Editing a minibinder against an HNH Cas9-type domain-containing protein

The starting design is an 84-residue minibinder that lays a strand and a helix against its target, an HNH Cas9-type domain-containing protein from Bacillota. All structures and binding effects here are computed, not measured.

Target: MNIPNSEKIYIYERENKRCFYCGKNLKYRQITLDHYIPKSKGGTKEVFNLVLSCRKCNKLKGNRIPRDYEKRIISLFQQAFGDGMIKSEKLIIPREDLEEQILYIDRIEYIEPNFVFQSKYMRFYIKNNTIERIILLGRKYED

Starting design: MMTDKELLKELKRLKREYKEAVAESGLSSSSDDGGVKIAEKSEYDDDGKKLYYPEVEFSPDSMDSFLSDFFSSVLELIKEYDEQ

In silico complex, binder last:
Amino acid sequence: MNIPNSEKIYIYERENKRCFYCGKNLKYRQITLDHYIPKSKGGTKEVFNLVLSCRKCNKLKGNRIPRDYEKRIISLFQQAFGDGMIKSEKLIIPREDLEEQILYIDRIEYIEPNFVFQSKYMRFYIKNNTIERIILLGRKYED
Amino acid sequence: MMTDKELLKELKRLKREYKEAVAESGLSSSSDDGGVKIAEKSEYDDDGKKLYYPEVEFSPDSMDSFLSDFFSSVLELIKEYDEQ
Repeated sequence: MNIPNSEKIYIYERENKRCFYCGKNLKYRQITLDHYIPKSKGGTKEVFNLVLSCRKCNKLKGNRIPRDYEKRIISLFQQAFGDGMIKSEKLIIPREDLEEQILYIDRIEYIEPNFVFQSKYMRFYIKNNTIERIILLGRKYED
Repeated sequence: MMTDKELLKELKRLKREYKEAVAESGLSSSSDDGGVKIAEKSEYDDDGKKLYYPEVEFSPDSMDSFLSDFFSSVLELIKEYDEQ
């Protein structure tokens, strides 16, 4: 898997050097980066879709989508944003509004071809660990 | 109480004011819309009825405080519409 070494180190430290699935301590040489939503199911190599895994857990997971995937991916995205791993360089948006809406993300609208997250009022289009564009939704929020 | 059509009208007014402010300032943009597009979208509800609503899309642009002020205004308008 071709990702920057800085992203590999980020994920290793984010997981406190432990397998995401079983909690086993891993030395850096022993790590596997696993697509949480598999590549064959449309999962991209964004830092919030890559988890640290031992070889045993990676094999056991195989090619399936984990049951609580939505909440896990949203949590990893929110963490990555707070850690400065999600770029928005050319999107001039009030930081306060962006941070608030990212905290309120409650669903993944699409996975393919790229992840799209949605909060109550805002949809975030992600590509290459970057918020590429944002849509504000002019409709009533449904519970 | 604001209707969907009134919301769309107000969004178009805010965009027009934004474009006028950009034009008066002499700032350049990479697109005619200054990185802001208003679209009318539709979707089906659980009962199979077609619902129409406006969306405001923000994409990369070199604008600064004008885009930020416009974004905040749009977000506030949408919040008010939802909360009425």

The binder's second strand pairs with the target through backbone hydrogen bonds, from Pro54, Val56 and Phe58 to target Gly138, Leu136 and Ile134. On the third helix, Phe71, Val74, Leu75 and Ile78 gather around target Leu136, while Asp82 meets target Lys120 and Tyr121. Throughout, residues numbered up to 84 are the binder's, and those from 90 upward are the target's.

1. What happens to binding when the binder carries p.Met63Asn and p.Tyr81Phe? Result: Predicted binding improves, and both edits carry forward. Loop residue Asn63 rests against target Ile92, which methionine only grazed. On the third helix, Phe81 keeps target Arg139 but loses Lys140, while Asp4 gains a salt bridge to Arg139. Either edit could be responsible.

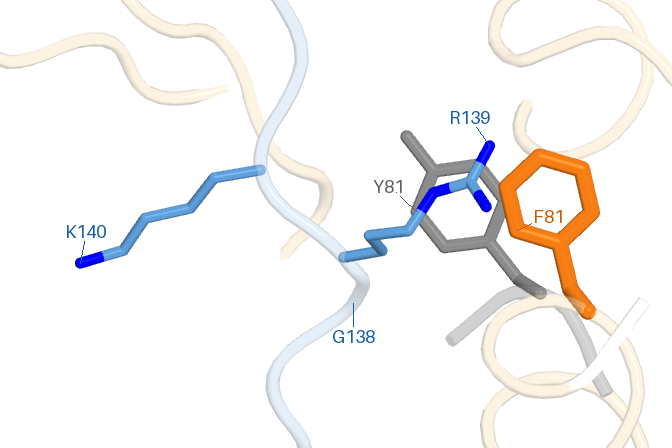
The p.Tyr81Phe edit by target Gly138, Arg139 and Lys140, with the old side chain gray, the new one orange and target residues blue. Only one of the repeated predictions is pictured each time, with dashes for its possible hydrogen bonds; the description keeps to bonds found in a majority of the models.

2. Would dropping the candidate with p.Glu43Asn, p.Glu57Ala, p.Ile78Met and p.Phe81Tyr mean missing a better binder? Result: No, drop it; predicted binding declines sharply. Neutralizing strand positions 43 and 57 removes salt bridges to target Lys140 and Arg133, and helical Met78 loses target Tyr121. The hydrogen bond from Tyr81 to Arg139 apparently cannot compensate.

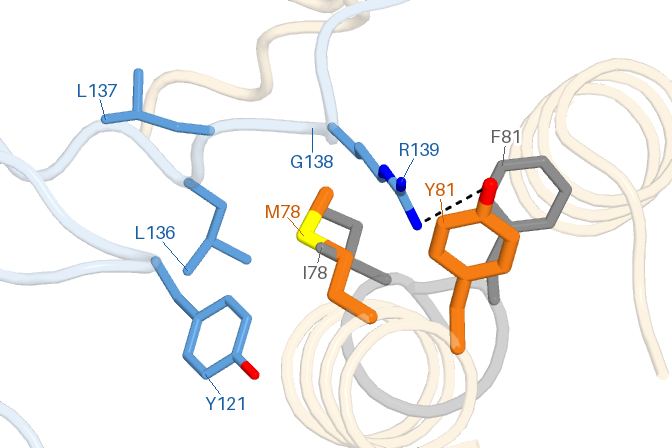
The p.Ile78Met and p.Phe81Tyr edits by target Tyr121, Leu136 and Arg139.

3. True or false: the candidate with p.Lys5Met, p.Tyr53Phe, p.Pro54Val and p.Glu57Asp binds less tightly than the best design so far. Result: True, it is predicted to bind less tightly. On the first helix, Met5 gives up a salt bridge to target Asp143. In the pairing strand, Phe53 shifts to target Leu137 and Arg139, and Val54 keeps its backbone bond to Gly138 but loses the packing. Asp57 still bridges to Arg133, so the cost may lie with the other edits.

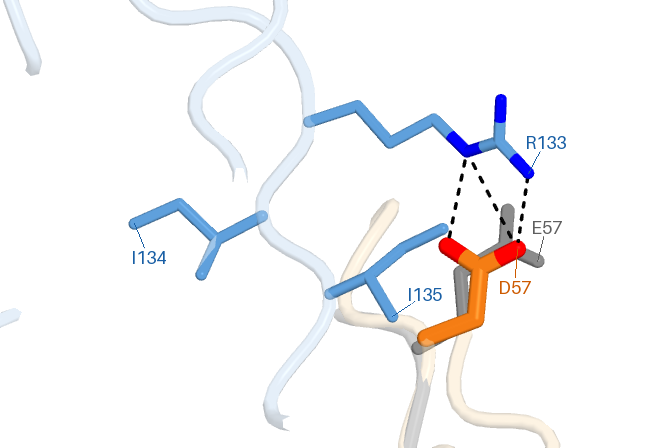
The p.Glu57Asp edit by target Arg133, Ile134 and Ile135.

4. I need a binder at least as good as the best design so far. Does p.Val56Glu with p.Asp82Thr clear that bar? Result: No, it is predicted to fall far short. No reliable bound arrangement emerges. Plausibly, a charge at 56 disturbs strand pairing at hydrophobic target Leu136, while threonine cannot replace the salt bridge from Asp82 to target Lys120.

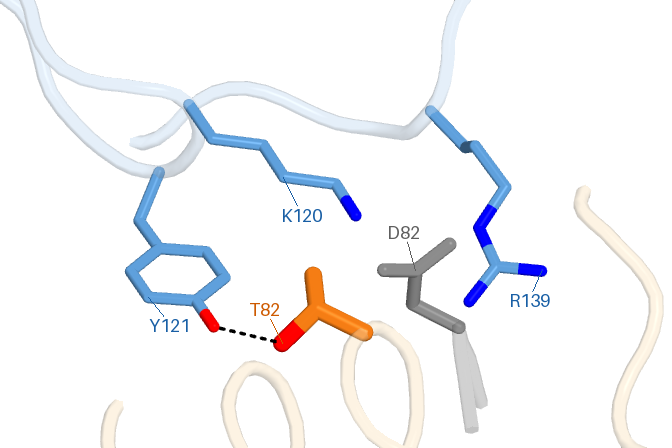
The p.Asp82Thr edit by target Lys120, Tyr121 and Arg139.

5. What happens to binding with p.Lys5Leu, p.Glu55Asp, p.Glu57Val and p.Val74Asp? Result: Predicted binding deteriorates greatly. The binder's placement is uncertain, leaving only the old contacts as clues. Val74 lay against target Leu136, where aspartate would likely bury a charge, and Leu5 and Val57 cannot sustain salt bridges to target Asp143 and Arg133.

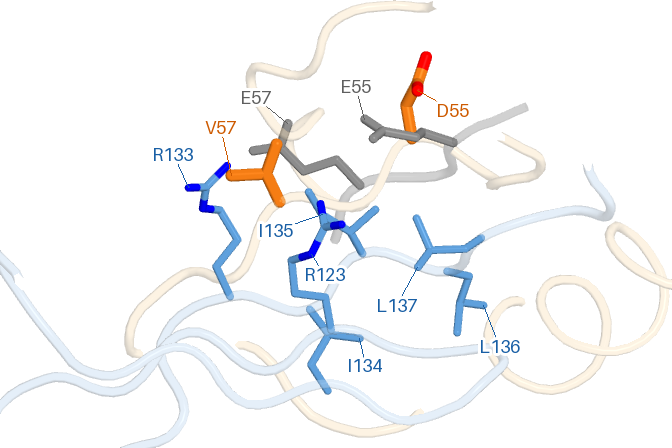
The p.Glu55Asp and p.Glu57Val edits, overlaid on the earlier design's pose, by target Arg123, Arg133 and Ile135.

6. Would dropping the candidate with p.Tyr52Val, p.Ser62Trp, p.Lys79Val and p.Asp82Gln mean missing a better binder? Result: No, drop it; modelled binding declines. Strand residue Val52 loses the backbone pairing with target Tyr141, and Trp62 in the loop only skims the target. Val79 and Gln82 stay against Tyr121 but forfeit salt bridges to Glu100 and Lys120, which glutamine's new hydrogen bonds may not repay.

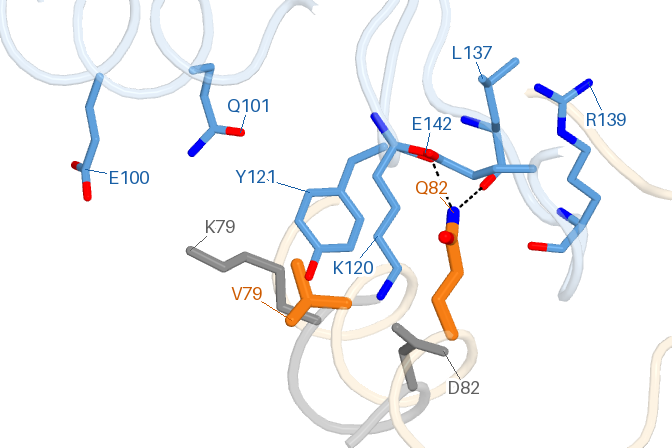
The p.Asp82Gln and p.Lys79Val edits by target Glu100, Lys120 and Tyr121.

7. True or false: p.Lys5Glu, p.Pro60Leu, p.Lys79Val and p.Asp82Tyr together loosen binding. Result: True, predicted binding is far weaker. Leu60 adds a backbone bond from the loop to target Glu132, and Tyr82 lies against target Tyr121, Arg139 and Lys140. However, positions 5, 79 and 82 all lose their salt bridges, which probably outweighs those gains.

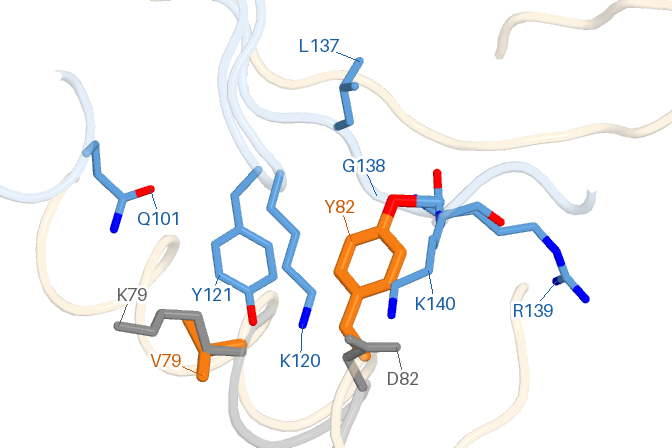
The p.Asp82Tyr and p.Lys79Val edits by target Lys120, Tyr121 and Arg139.

8. Does the candidate with p.Glu40Asp, p.Glu43Asp, p.Glu55Phe and p.Phe81Leu at least match the best design so far? Result: No, its computed binding falls far short. The first-strand aspartates keep their charge but seem too short to reach target Tyr141 and Lys140. Phe55 retains target Ile135 but loses Leu137 and the Arg123 salt bridge, and Leu81 lets go of Arg139.

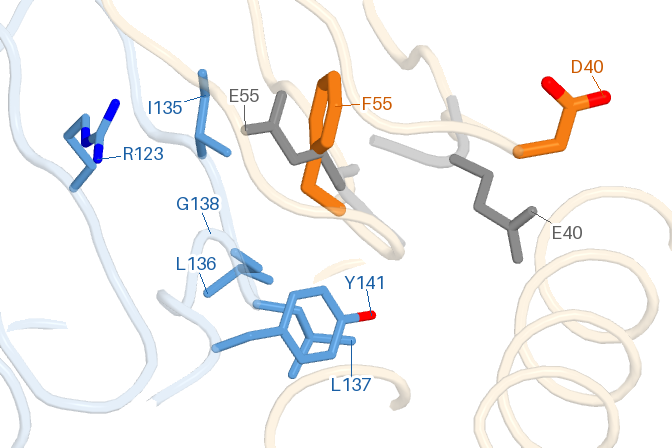
The p.Glu55Phe and p.Glu40Asp edits by target Arg123, Ile135 and Tyr141.

9. What happens to binding with p.Lys19Arg, p.Asp32Phe, p.Asp61Gly and p.Ser62Glu? Result: Predicted binding improves, and all four edits carry forward. Helical positions 19 and 32 have no lasting target contact before or after. In the loop, Gly61 now brushes target Lys90, while Glu62 loses a faint touch on Ile92. Glycine may let the loop settle more easily, but the contacts do not explain the gain.

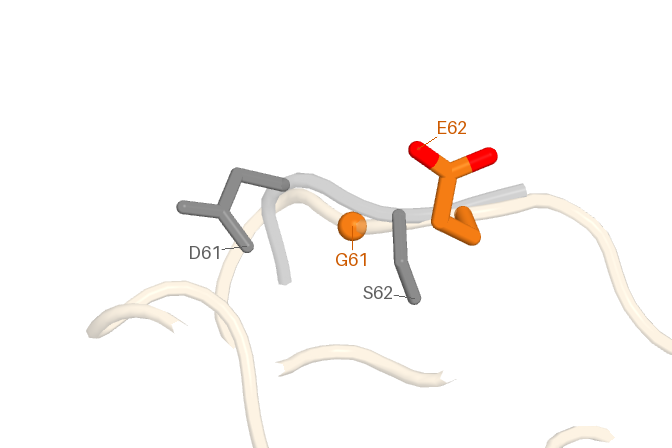
The p.Asp61Gly and p.Ser62Glu edits, with no target residue near enough to draw.

10. Would dropping the candidate with p.Glu55Lys, p.Glu57Gln, p.Asn63Val and p.Phe71Leu mean missing a better binder? Result: No, drop it; predicted binding declines steeply. No dependable complex is found. Lys55 would face target Arg123 with a like charge, and Gln57 cannot form the Arg133 salt bridge. Val63 alters a contact with Ile92, while Leu71 may underfill the hydrophobic patch that phenylalanine covered.

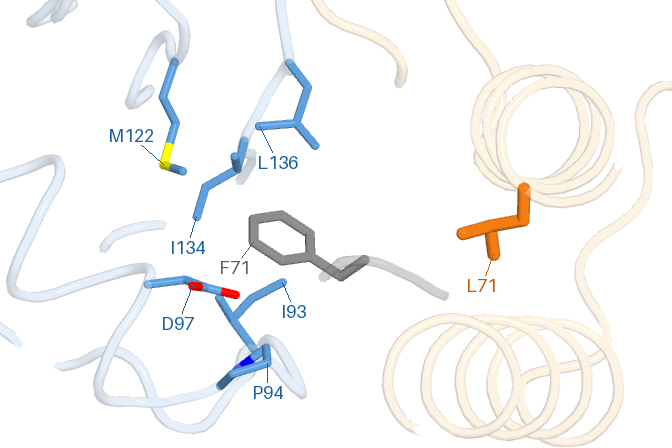
The p.Phe71Leu edit, overlaid on the earlier design's pose, by target Ile93, Met122 and Leu136.

11. True or false: p.Lys5Glu, p.Tyr52Ala, p.Phe71Met and p.Ile78Met together loosen binding. Result: True, binding is expected to be much weaker. The binder cannot be placed with confidence. Glu5 could repel target Asp143, Ala52 lacks the ring that lay on Tyr141, and flexible methionines may fit around Leu136 less snugly than Phe71 and Ile78.

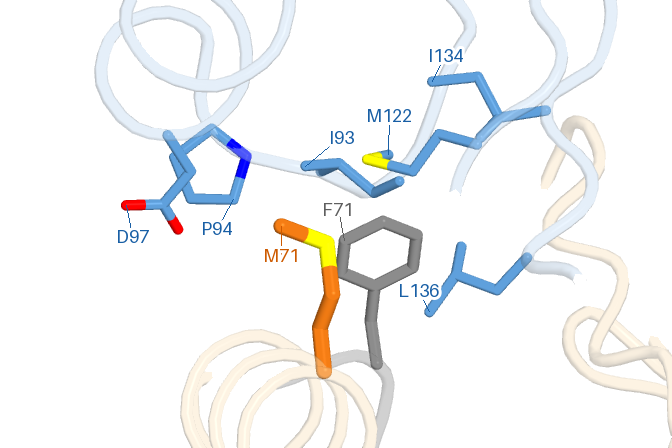
The p.Phe71Met edit by target Ile93, Met122 and Leu136.

12. Is the candidate with p.Ser68Val, p.Lys79Arg, p.Phe81Ile and p.Asp82Met at least as good as the best design so far? Result: No, it is predicted to fall far short. Along the third helix, Val68 still meets target Pro94, and Ile81 trades packing on Arg139 for a backbone hydrogen bond. Likelier costs are the lost salt bridges from 79 and 82 to Glu100 and Lys120, and Phe71 slipping off Pro94 and Ile134.

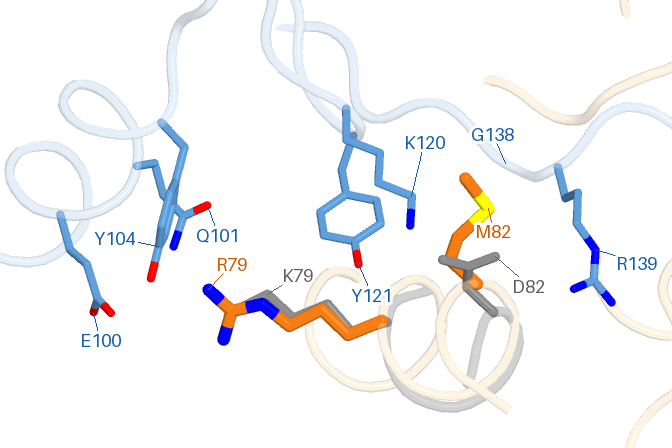
The p.Asp82Met and p.Lys79Arg edits by target Glu100, Lys120 and Tyr121.

13. What happens to binding with p.Lys9Glu, p.Lys15Tyr, p.Ala23Glu and p.Leu67Ile? Result: Predicted binding improves, and all four edits carry forward. The three first-helix positions make no stable target contact. On the third helix, Ile67 nestles against target Ile92 and Pro94, where leucine only grazed Ile92, and Phe58 gains Ile92 and Ile93. This hydrophobic packing may outweigh the loss of the salt bridge from Glu55 to Arg123, though no edit is tested alone.

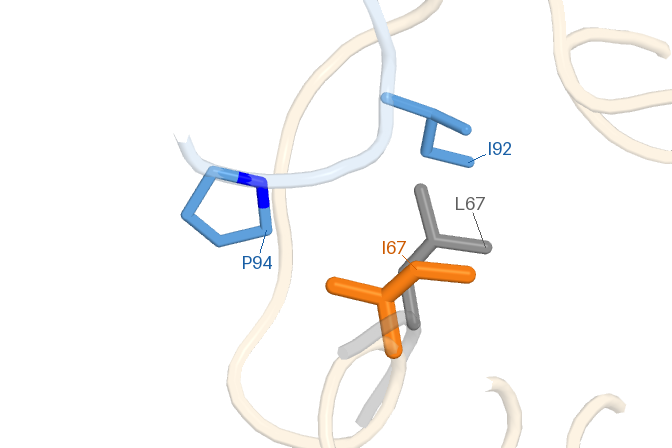
The p.Leu67Ile edit by target Ile92 and Pro94, with the old binder overlaid on the new pose.

14. Would dropping the candidate with p.Gly35Phe, p.Tyr53Trp, p.Glu55Leu and p.Phe58Leu mean missing a better binder? Result: No, drop it; computed binding declines sharply. The bound arrangement is unresolved. Phe35 may crowd its loop near target Ile92, and Leu58 removes the ring that met Ile92, Ile93 and Leu136. Trp53 and Leu55 also replace side chains that touched Leu137.

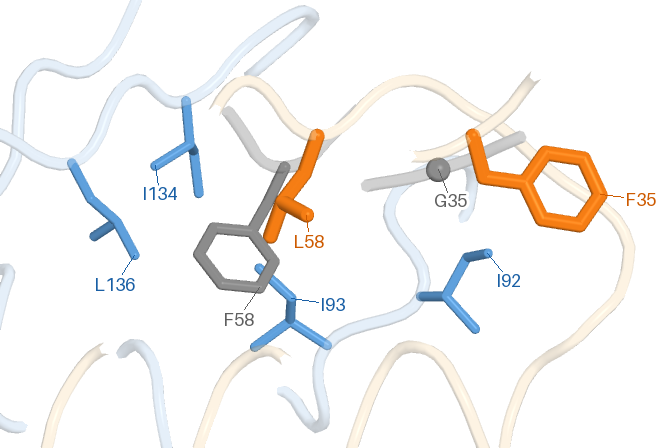
The p.Phe58Leu and p.Gly35Phe edits by target Ile92, Ile93 and Leu136.

15. True or false: p.Asp4Glu, p.Val56Ile, p.Pro60Gln and p.Leu75Ile together loosen binding. Result: False; predicted binding is roughly equal, and the edits are not kept. Ile56 preserves the backbone bond to target Leu136, and Gln60 still meets Lys90. Glu4 loses the Arg139 salt bridge and Ile75 loses Leu136, perhaps offset by new packing elsewhere, such as Ile67 on Ile93.

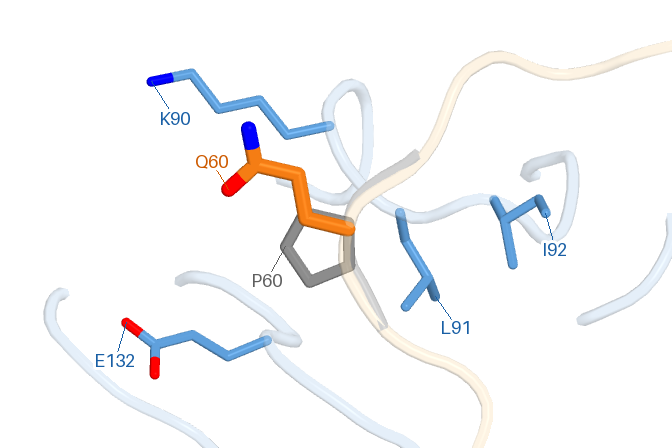
The p.Pro60Gln edit by target Lys90, Leu91 and Glu132.

16. Does the candidate with p.Asp4Ser, p.Ser28Asp, p.Gly35Val and p.Glu55Val at least match the best design so far? Result: No, its predicted binding falls short. Ser4 swaps the salt bridge with target Arg139 for contact with Tyr141, Val55 loses Leu137, and Asp28 stays off the interface. Val35 now presses on target Ile92, possibly displacing Phe58 and Ser59, which both lose their hold on it.

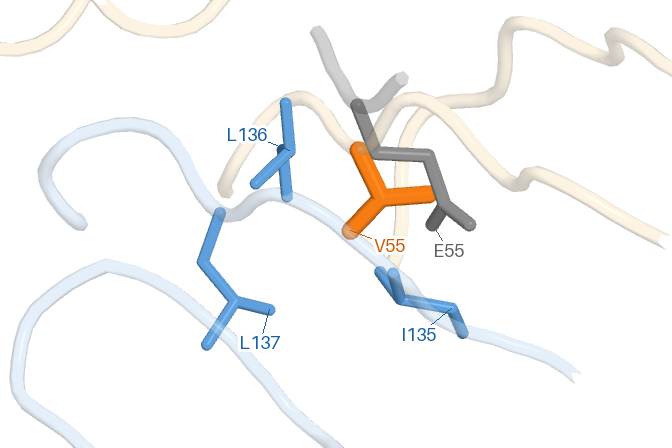
The p.Glu55Val edit by target Ile135, Leu136 and Leu137.

17. What happens to binding with p.Glu55Leu and p.Gly61Arg? Result: Predicted binding stays about level, and neither edit is kept. Leu55 holds target Ile135 but not Leu137, and Arg61 loses the backbone bond that glycine had come to make with Lys90. Gains elsewhere, including a salt bridge from Lys5 to target Asp143, may balance this.

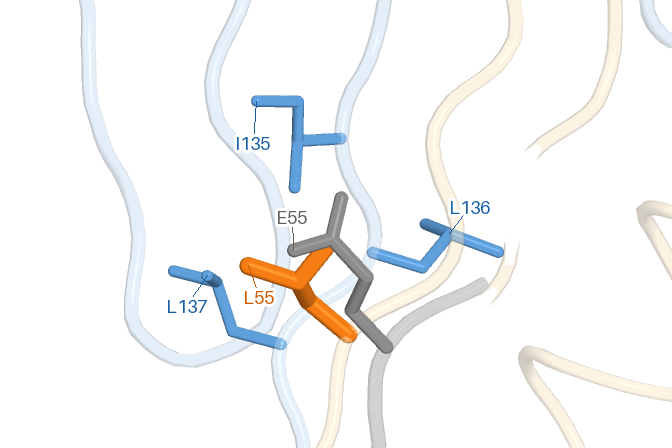
The p.Glu55Leu edit by target Ile135, Leu136 and Leu137.

18. Would dropping the candidate with p.Asp4Pro and p.Phe71Val mean missing a better binder? Result: No, drop it; predicted binding declines. Pro4 touches target Tyr141 instead of bridging to Arg139. Val71 keeps Ile93 but loses Asp97, Gln101, Met122 and Leu136, suggesting that it is too small for this site.

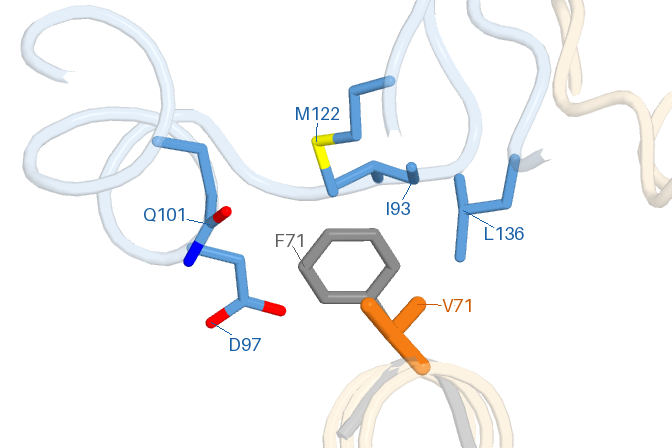
The p.Phe71Val edit by target Ile93, Asp97, Gln101, Met122 and Leu136.

The best design overall is candidate 13, which also carries the edits of candidates 1 and 9. It is predicted to bind far better than the starting design, with a confidently modelled interface.

Final design: MMTDKELLEELKRLYREYREAVEESGLSSSSFDGGVKIAEKSEYDDDGKKLYYPEVEFSPGENDSFISDFFSSVLELIKEFDEQ

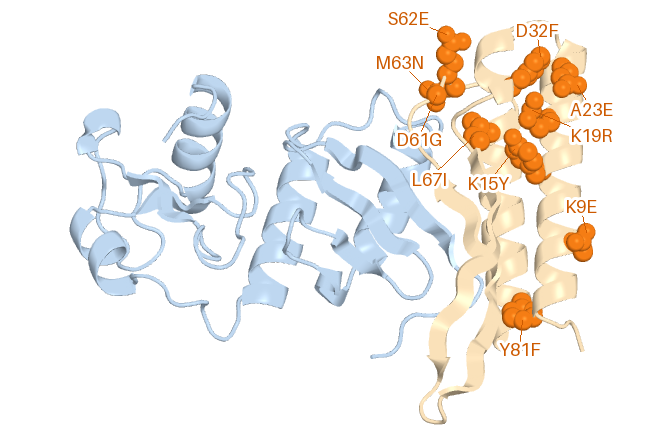
The final complex, with the target pale blue, the binder pale orange and side chains that differ from the start as orange spheres.

The predictions favor a binder that pairs positions 54 to 58 with the target backbone from Ile134 to Gly138 and covers the neighboring hydrophobic surface. That means phenylalanine at 58 and 71, isoleucine at 67 against target Ile92 and Pro94, and aliphatic side chains at 56, 74, 75 and 78 around target Leu136. The loop from Ser59 to Asn63 adds hydrogen bonds to the target backbone from Lys90 to Ile92.

At the edges, the predictions favor an acid at 57 facing target Arg133, lysine at 79 and aspartate at 82 by target Tyr121, and phenylalanine at 81, while 55 can accept leucine. They disfavor charges at 56 or 74, losing the ring at 52, 58 or 71, and replacing Asp82. Because every candidate combines edits, each of these single-position preferences remains an inference.